# Reading an Interface: A Small Binder Against LptC

The target is LptC, the periplasmic protein of an LPS export ABC transporter, from Spirochaetales.

Target sequence: MSKKLLGMVLASLFFVACSLSPEQAALVRSVELPDLVLTNATYVLDRGEDTPLTVVAGQIALYDQSHTGVVSDLTFSQKDAQGTLVLQGSADAATVDLQSYDAQLQGAVSVEKIDQNFLIEAEHLRWLHDSEMLVSEEQTEVTVTYEGNKRVRGIGLRADLATSIVTFEQVLEGVVLL

Starting design, a minibinder: NSSRSRVRMTLEFEVDGTPYSITVEVDQPLSPREQRKLARFLIQLAERAGGRIVRLTVEYEEE

Structure prediction before any mutation:
């Protein structure tokens, strides 16, 4: 085999690698290996004199390049200064943007404000850190149960967890004054 | 008594003079390399929040 032919074979291997389709190239670029994987992890954020936020997870995968935390099989809770549980919830997964602290919760999402006696349930919800808002995607149906038995189902949820004000853009089904 | 080590890492930091801490506890041993990676992630989290790092502590607990 001549040296010119060997060089052409090597160049063709580079062309195969460089000729990935846009979909294959996007898939390859989207496959990022985690920098650290933690199993059976407990994360506690203590914010001075505020009650700490606790997250318990089956797995936390941390990605340095994308600044992302992927949390699996999570529960979360917050207690007041007296040790009374005031917030709790769960999800199958959460994707946390480690730069903004925004999160996307996915899979059997449950968020309960125990001190305000309401429960929010959906397949997907987003946490907007700067506004302290829990929001739904446009077409995601959300169920809010208030006082244990008053149920509203709708889309376009916006829940301000600091004020406990909950609104829908559109109510699909509601129980008013049972 | 057959127990596995738990690793607990605590990062203390301040934001505008207010003290904060992040504690991560895992039910697995972490190598020195893995401990450095976890410390880096916690420090980056705190610094992005505007935090000034005060102390990092690593502890082992036996069950």
């Amino acid at each position: 085999m001549s040296k010119k032919l060997l060089g052409m074979v090597l160049a063709s291997l580079f062309f195969v690698a460089c000729s990935l389709s846009p979909e294959q190239a996007a898939l390859v670029r989207s496959v990022e290996l985690p920098d650290l994987v933690l199993t059976n992890a407990t994360y506690v954020l203590d914010r001075g004199e505020d009650t700490p936020l606790t997250v318990v997870a089956g797995q936390i995968a941390l990605y340095d390049q994308s600044h992302t935390g992927v949390v699996s099989d999570l529960t979360f809770s917050q207690k007041d200064a007296q040790g009374t549980l005031v917030l709790q919830g769960s999800a199958d997964a959460a994707t946390v943007d480690l730069q903004s602290y925004d999160a996307q919760l996915q899979g059997a999402v449950s968020v309960e404000k125990i001190d305000q006696n309401f429960l929010i349930e959906a397949e997907h919800l987003r946490w907007l850190h700067d506004s302290e808002m829990l929001v739904s995607e446009e077409q995601t149906e959300v169920t809010v149960t208030y006082e244990g038995n008053k149920r509203v189902r709708g889309i376009g949820l916006r829940a301000d967890l600091a004020t406990s004000i909950v609104t829908f853009e559109q109510v699909l089904e509601g129980v008013v004054l049972l | 008594n057959s127990s596995r080590s738990r690793v607990r890492m605590t990062l203390e930091f301040e934001v505008d003079g207010t003290p904060y801490s992040i504690t991560v506890e895992v039910d697995q041993p972490l190598s020195p390399r893995e401990q450095r990676k976890l410390a880096r992630f916690l420090i980056q989290l705190a610094e992005r929040a505007g935090g000034r790092i005060v102390r990092l502590t690593v502890e082992y607990e036996e069950e």

Every structure and every binding outcome here is a computer estimate drawn from predicted interfaces; none has been measured.

## The second strand and the loop after it

Sorry to begin so bluntly, but if Ser21 to Arg and Asp27 to Leu go in together, does binding go down? Both residues sit on the binder's second strand. Ser21 pairs backbone to backbone with target Asp46, while Asp27 has only marginal contact with target Thr39 and Asn40.

No, predicted binding stays level, and the starting design remains the incumbent. Arg21 keeps the backbone pairing with Asp46. Leu27 now pairs with and leans on Asn40, while binder Val26 lets go of target Ala41. Perhaps position 21 tolerates arginine because its recorded contact runs through the backbone.

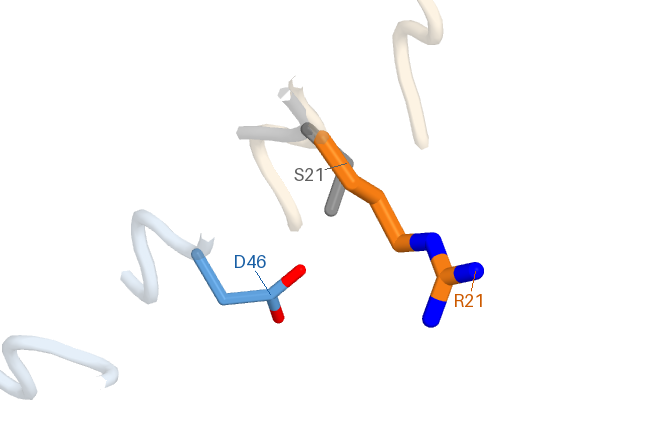
Ser21 to Arg beside target Asp46, with the old side chain in gray, the new one in orange and the target in blue. The close-ups each come from a single predicted structure, whose polar contacts are dashed; only those that persist from model to model count as bonds in the text.

Give me a call on Glu25 to Gly with Leu30 to Asn: keep, cut or indifferent? Glu25, on the second strand, pairs through its backbone with target Thr42. Leu30, in the loop that follows, just grazes target Leu38.

Cut; binding is predicted to worsen. Gly25 still pairs with Thr42, but Asn30 finds no lasting partner, and binder Gln28 loses its hydrogen bonds to target Thr39. Arg6 and Asp27 gain hydrogen bonds to Asn40, evidently without making up the difference. A polar asparagine probably suits greasy Leu38 less well than leucine does, though glycine may share the blame.

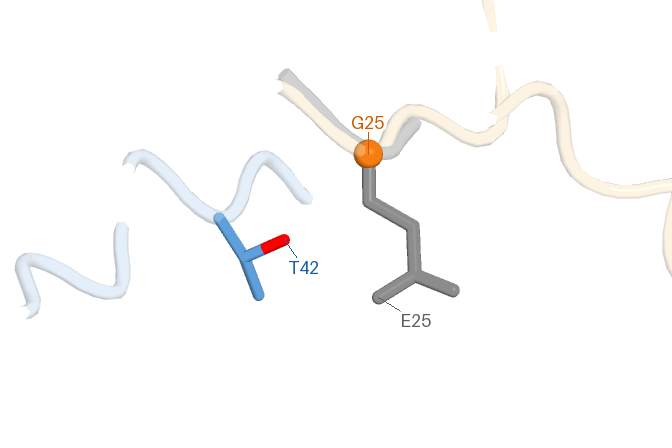
Glu25 to Gly near target Thr42, with the old binder laid onto the new pose.

## The helix

Is binding preserved, improved or reduced following Phe41 to Gly and Arg48 to Tyr? Both positions are on the binder's helix. Phe41 lies against target Leu62, Tyr63, Asp64 and Leu98; Arg48 rests on target Gln99.

Reduced, by this prediction. Tyr48 does well for itself, reaching Ser100, Tyr101, His129 and Asp130, with a hydrogen bond to Asp130. Gly41, however, has only a faint contact with Tyr101. The likely reason is that glycine has no side chain to replace the large aromatic ring, and Tyr48's new contacts don't compensate.

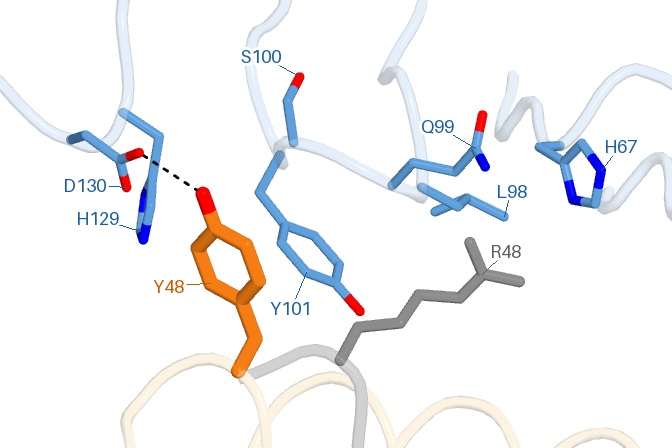
Arg48 to Tyr among target His67, Leu98, Gln99, Ser100, Tyr101, His129 and Asp130.

Suppose we are deciding whether to order a variant with Ser21 to Pro and Leu38 to Met. Does it bind better or worse than the incumbent? Ser21 holds its backbone pairing with target Asp46, and binder Leu38, on the helix, covers target Leu36.

Much worse, the model expects. It offers no complex we can trust, so there are no new contacts to read. Proline is a poor fit for a paired strand, which is a plausible cause, but the methionine arrives in the same step and its share is unknown.

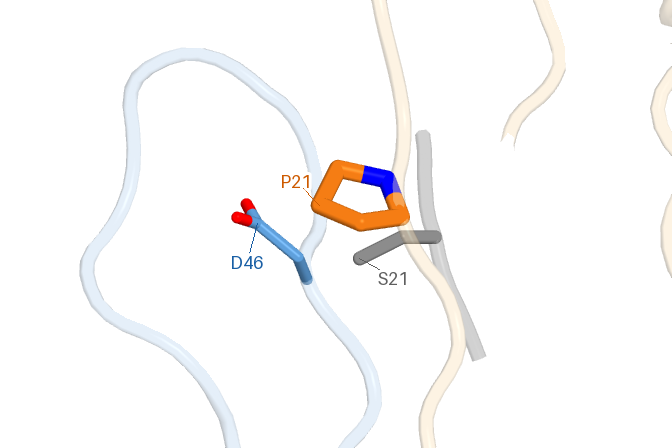
Ser21 to Pro beside target Asp46.

Is binding lost with Leu45 to Val and Ala49 to Thr? These helix residues both meet target Tyr101, each lying against it and each giving it a backbone hydrogen bond. Leu45 also touches target Leu98.

No, it's preserved, as far as the prediction can tell. Val45 keeps only its contact with Tyr101, and Thr49 has no lasting contact at all. The incumbent stands. The contacts by themselves don't explain why these losses cost so little.

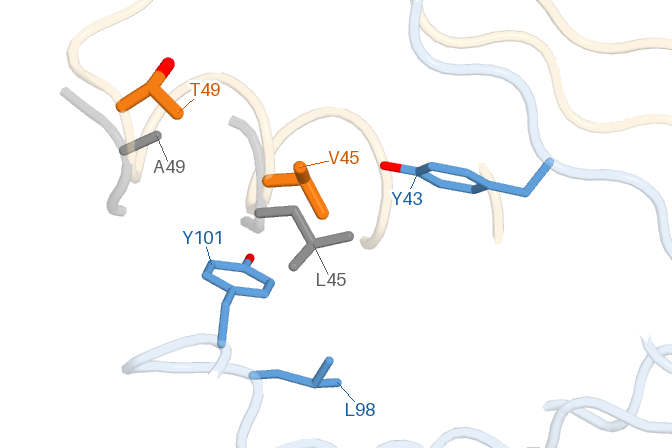
Leu45 to Val and Ala49 to Thr near target Tyr43, Leu98 and Tyr101.

What is your best estimate: do Phe41 to Leu and Ala49 to His strengthen, weaken or preserve binding? Phe41 still covers Leu62, Tyr63, Asp64 and Leu98 of the target, and Ala49 still meets Tyr101.

They weaken it, by this estimate. Leu41 touches target Phe15 and Leu62, and His49 moves onto target Met8. Lys37 trades a hydrogen bond to the backbone of Asp35 for a salt bridge with Asp64, and binder Leu38 leaves target Leu36. Leucine is smaller than phenylalanine and not aromatic, so it may fill this site less well, though histidine could also contribute.

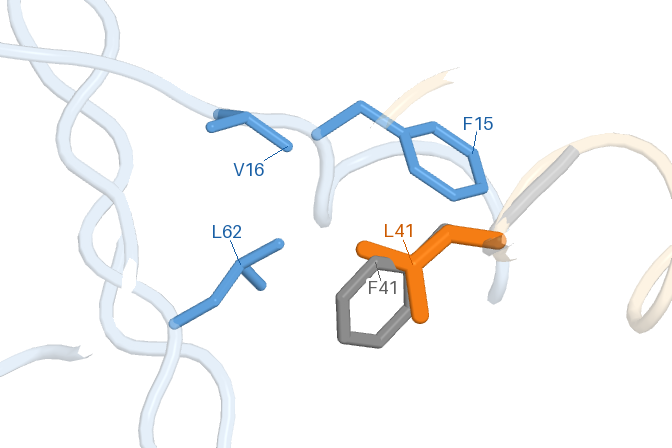
Phe41 to Leu near target Phe15, Val16 and Leu62, with the old binder laid onto the new pose.

After Arg40 to Phe and Leu45 to Met, is binding going down? Arg40, on the helix, is only just within reach of target Asp64. Leu45 has its contacts with Leu98 and Tyr101, including the backbone hydrogen bond to Tyr101.

No, predicted binding stays level, and the incumbent is unchanged. Phe40 is as marginal as the arginine. Met45 keeps its partner's contacts and adds target Tyr43, while binder Ile22 loses target Leu45. Methionine and leucine are both greasy and similar in size, which probably makes this a quiet exchange.

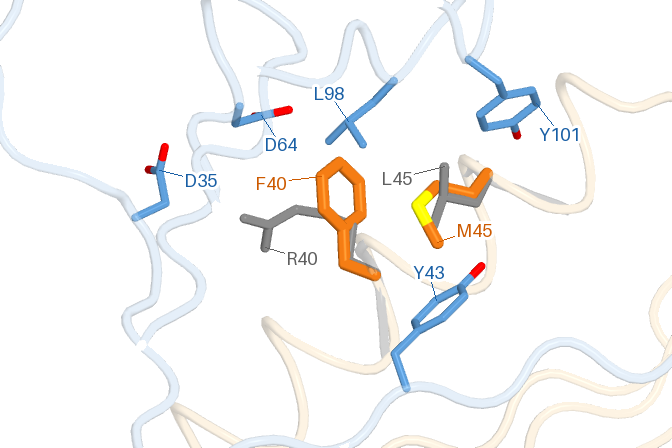
Leu45 to Met and Arg40 to Phe near target Asp35, Tyr43, Asp64, Leu98 and Tyr101.

## Back on the second strand

Keep, cut or indifferent: Tyr20 to Glu with Val26 to Tyr? Both sit on the second strand. Tyr20 lies over target Arg47, and Val26 touches target Leu38 and Ala41.

Keep; binding is predicted to improve, and this pair becomes the new incumbent. Glu20 still lies over Arg47, and Tyr26 stays on Leu38. Arg6 and Asp27 now hydrogen-bond to Asn40, and Leu30 reaches target Leu36, while Gln28 and Lys37 each lose a hydrogen bond to the target's backbone. One likely contribution is charge: negative glutamate suits positive Arg47. The two replacements are not separated here.

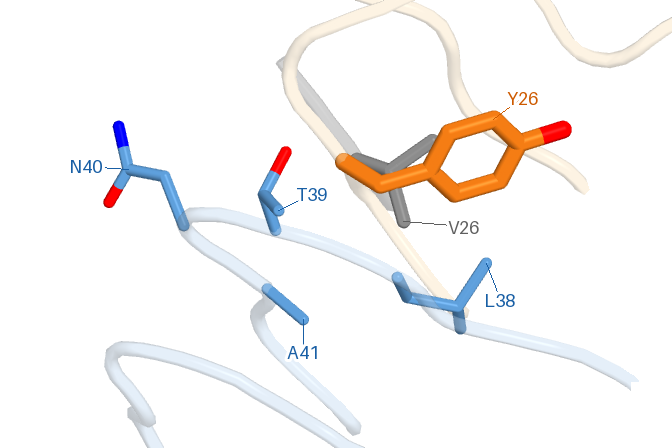
Val26 to Tyr near target Leu38, Thr39, Asn40 and Ala41.

Following Glu25 to Tyr and Tyr26 to Ile, is binding preserved, improved or reduced? Glu25 pairs by backbone with target Thr42, and the newly installed Tyr26 rests on target Leu38.

Sharply reduced, according to the prediction. Tyr25 keeps the pairing and also covers Thr42 and Val44; Ile26 stays on Leu38. But Arg6 loses its hydrogen bond to Asn40, Asp27 its backbone pairing with Thr39, and Leu30 its hold on Leu36. Bulky Tyr25 may disturb its surroundings, but the local contacts alone don't account for so large a drop.

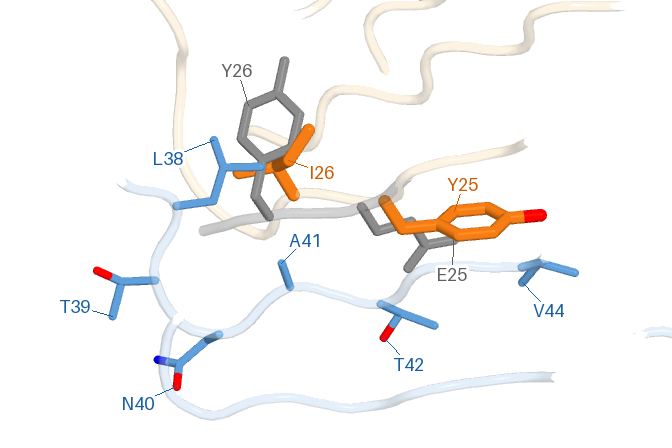
Glu25 to Tyr and Tyr26 to Ile near target Leu38, Thr39, Asn40, Ala41, Thr42 and Val44.

## The helix beside Tyr101

Would you order Phe41 to His with Leu45 to Gln, expecting it to bind better or worse than the incumbent? In the current model, Phe41 touches target Leu62 and Leu98, and Leu45 touches Tyr101.

Better, the model predicts, and the pair is carried forward. His41 stays on Leu62 and gains a hydrogen bond to Asp64. Gln45 stays on Tyr101 and gains one to Tyr43. Nearby, Arg48 forms a salt bridge with target Asp130 and a hydrogen bond to the backbone of Ser100. The inference is that these polar side chains can satisfy polar neighbors while still covering the surface; which replacement matters more is unknown.

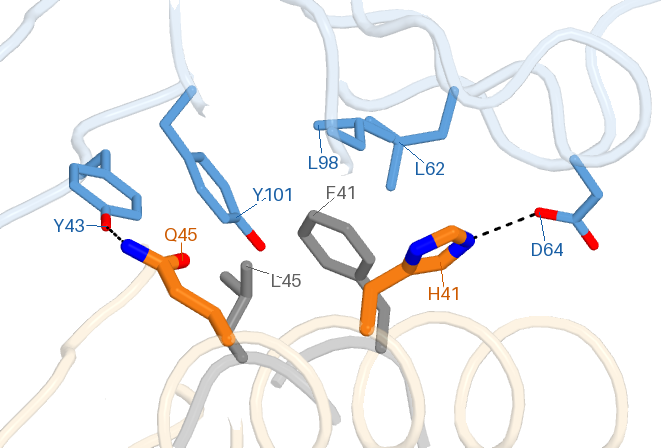
Phe41 to His and Leu45 to Gln near target Tyr43, Leu62, Asp64, Leu98 and Tyr101.

## The middle of the strand

Is binding lost with Ile22 to Val and Val24 to Ile? On the second strand, Ile22 lies against target Tyr43 and Leu45, while Val24 only brushes Leu38, Thr42 and Tyr43.

No, it's preserved in the prediction, and the incumbent stays. Val22 keeps Tyr43 but gives up Leu45; Ile24 settles on target Leu38. Small changes in size among greasy side chains seem to balance out.

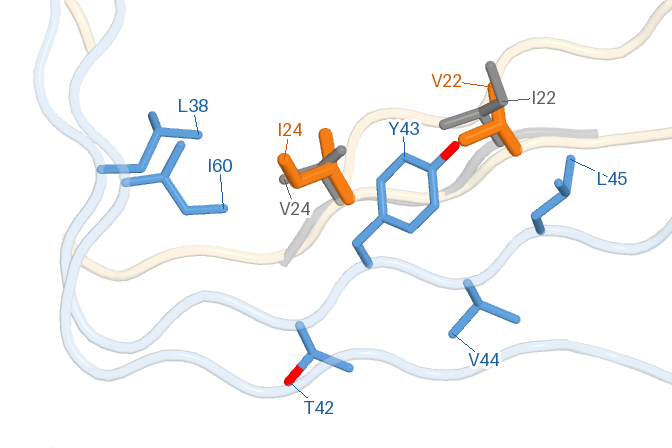
Ile22 to Val and Val24 to Ile near target Leu38, Thr42, Tyr43, Val44, Leu45 and Ile60.

Could you estimate whether Val7 to Thr and Glu25 to Thr strengthen, weaken or preserve binding? Val7, on the first strand, has no lasting contact with the target. Glu25 has its backbone pairing with Thr42.

They preserve it, by this estimate, so nothing is carried forward. Thr7 remains without a partner, and Thr25 keeps the pairing. Threonine is compact and generally at home in strands, which may be why it is accepted at 25.

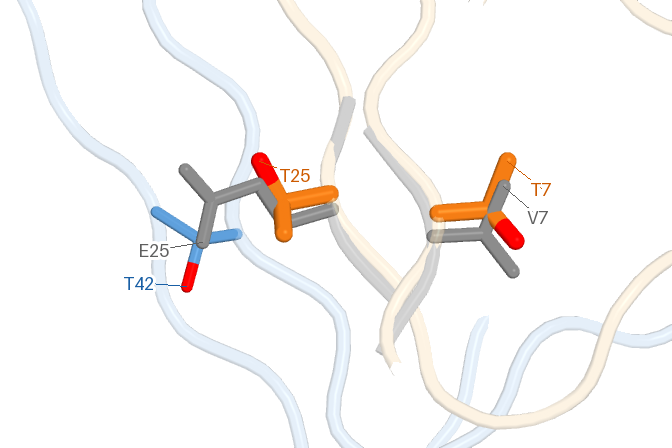
Glu25 to Thr and Val7 to Thr, with target Thr42.

## Helix and strand together

With Leu38 to Tyr and Arg48 to Lys, both on the helix, does binding go down? Binder Leu38 covers target Leu36 and Leu38. Arg48 hydrogen-bonds to the backbone of Gln99 and Ser100, lies against Ser100 and Tyr101, and bridges to Asp130.

Yes, predicted binding goes down, and by a lot. The modelled complex adopts a different pose in which neither new residue has a lasting contact. Lysine keeps arginine's positive charge, so charge alone may not be enough at 48, but bulkier Tyr38 could equally be responsible.

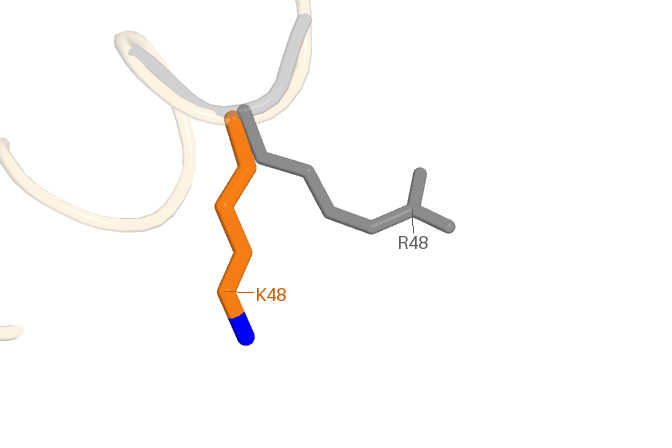
Arg48 to Lys, with the old binder laid onto the new pose and no target residue close enough to be drawn.

What is the call on Glu25 to Asp with Arg48 to Asn: keep, cut or indifferent? Glu25 still pairs with target Thr42, and Arg48 still has its full set of contacts around Ser100, Tyr101 and Asp130.

Cut; binding is predicted to become far worse. Asp25 holds the pairing, but the pose shifts and Asn48 makes only weak contact with Leu98, Gln99 and Tyr101. Asparagine is shorter and uncharged, so it cannot replace the salt bridge to Asp130, a likely part of the loss.

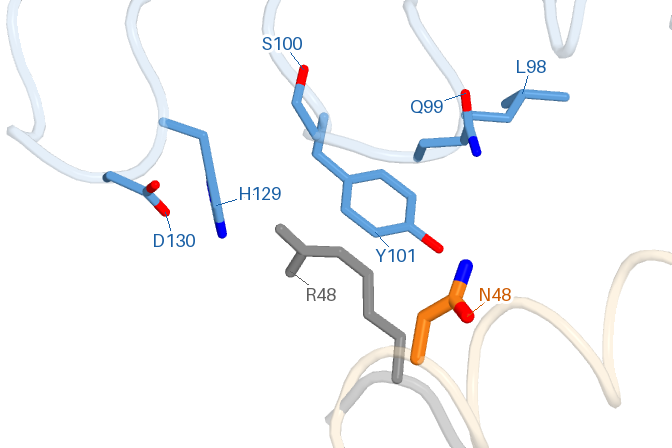
Arg48 to Asn near target Leu98, Gln99, Ser100, Tyr101, His129 and Asp130.

Is binding improved, preserved or reduced following Glu20 to Gln and Glu25 to Leu? On the second strand, Glu20 lies over target Arg47, and Glu25 pairs with Thr42.

Reduced, and heavily, in the prediction. Gln20 still covers Arg47, and Leu25 keeps its pairing while adding side-chain contact with Thr42. Elsewhere, Arg6 and Asp27 lose their hydrogen bonds to Asn40, and Asp27 its pairing with Thr39. Glutamine lacks the negative charge that suits Arg47, which may matter, but Leu25 changes at the same time.

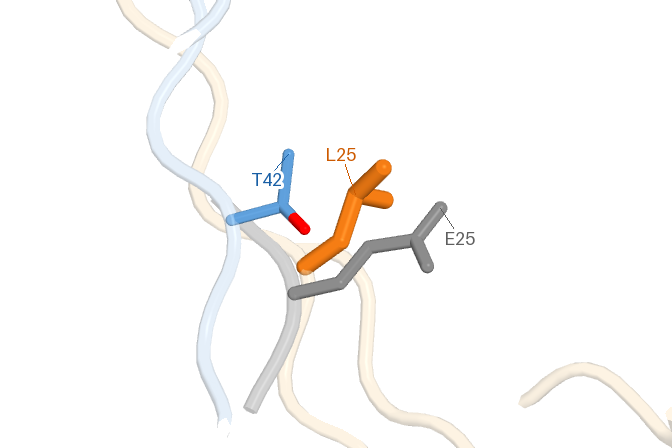
Glu25 to Leu beside target Thr42.

Now weigh an order for Tyr26 to Val with Gln44 to Ala: better or worse than the incumbent? Tyr26 rests on target Leu38, and Gln44, on the helix, has no lasting contact.

Neither; the two are predicted to bind about equally. Val26 touches Leu38 and Ala41, and Ala44 comes just within reach of Tyr101. Gln28 gains hydrogen bonds to Val37 and Thr39, while Arg6 loses its bond to Asn40 and Leu30 leaves Leu36 and Leu38. These gains and losses plausibly offset each other.

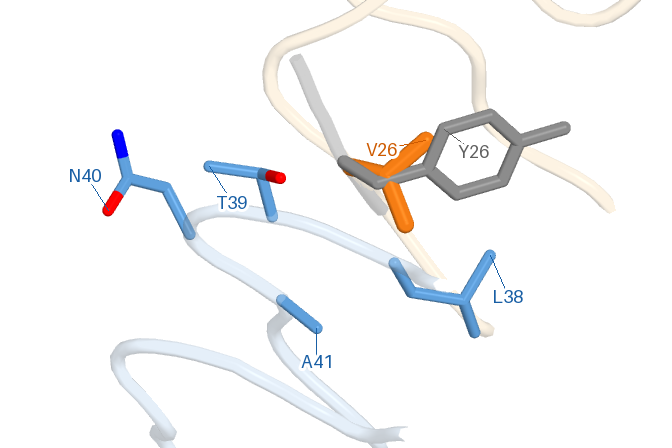
Tyr26 to Val near target Leu38, Thr39, Asn40 and Ala41.

Is binding lost with Thr23 to Glu and Tyr26 to Glu? Thr23, mid-strand, pairs by backbone with target Val44, and Tyr26 covers target Leu38.

Yes, binding is predicted to decline steeply. The pose is different, and neither glutamate keeps a lasting contact. A charged side chain is a poor match for greasy Leu38, a reasonable suspicion at 26, though Glu23 may be just as much to blame.

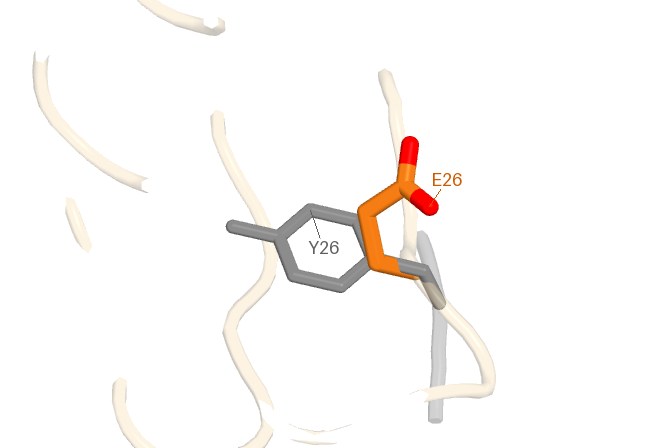
Tyr26 to Glu, with the old binder laid onto the new pose and no target residue close enough to be drawn.

Do Ser21 to Glu and Leu38 to Ala strengthen, weaken or preserve binding? Ser21 pairs with target Asp46, and binder Leu38 covers target Leu36 and Leu38.

They weaken it greatly, by this estimate. The pose changes again and both contacts vanish. Alanine is much smaller than leucine and would cover less greasy surface, while Glu21 would bring negative charge toward Asp46; the step cannot tell these apart.

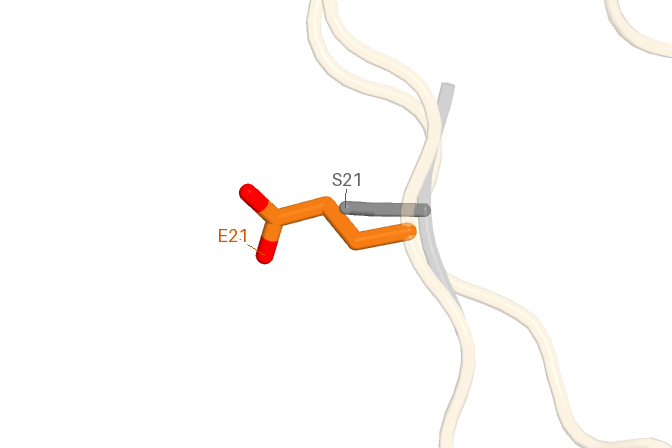
Ser21 to Glu, with the old binder laid onto the new pose and no target residue close enough to be drawn.

## What this target wants from a binder

The overall best is the incumbent carrying Tyr20 to Glu, Val26 to Tyr, Phe41 to His and Leu45 to Gln, and it is predicted to bind far better than the starting design.

Final design: NSSRSRVRMTLEFEVDGTPESITVEYDQPLSPREQRKLARHLIQQAERAGGRIVRLTVEYEEE

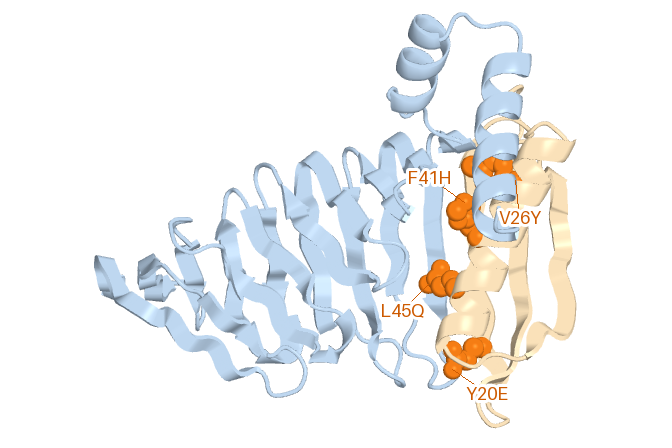
The whole final complex, target in pale blue and binder in pale orange, with side chains that differ from the start shown as orange spheres.

The predictions favor a binder whose second strand pairs with the target strand through Asp46, Val44, Thr42 and Thr39. At 21, arginine is tolerated, while proline and glutamate appear only in steep losses. At 25, threonine is accepted, but glycine, tyrosine, aspartate and leucine all sit in losing pairs. Glutamate at 20 looks suited to Arg47. Position 26 favors an uncharged side chain over Leu38, with tyrosine and valine about equal; isoleucine and glutamate both occur in poor pairs.

On the helix, leucine at 38 seems the safe choice against target Leu36 and Leu38, since methionine, tyrosine and alanine each accompany a large loss. Position 41 favors a ring, with histidine now meeting Leu62 and Asp64. Position 45 is forgiving, and glutamine there can reach Tyr43. Arginine at 48 is worth keeping for Ser100 and Asp130, as lysine and asparagine both coincide with steep declines.

What to avoid, then, is proline or misplaced negative charge in the pairing strand, and shrinking the helix side chains that cover the target. Because the replacements came in pairs, each of these lessons is a lead to test alone, not a settled rule.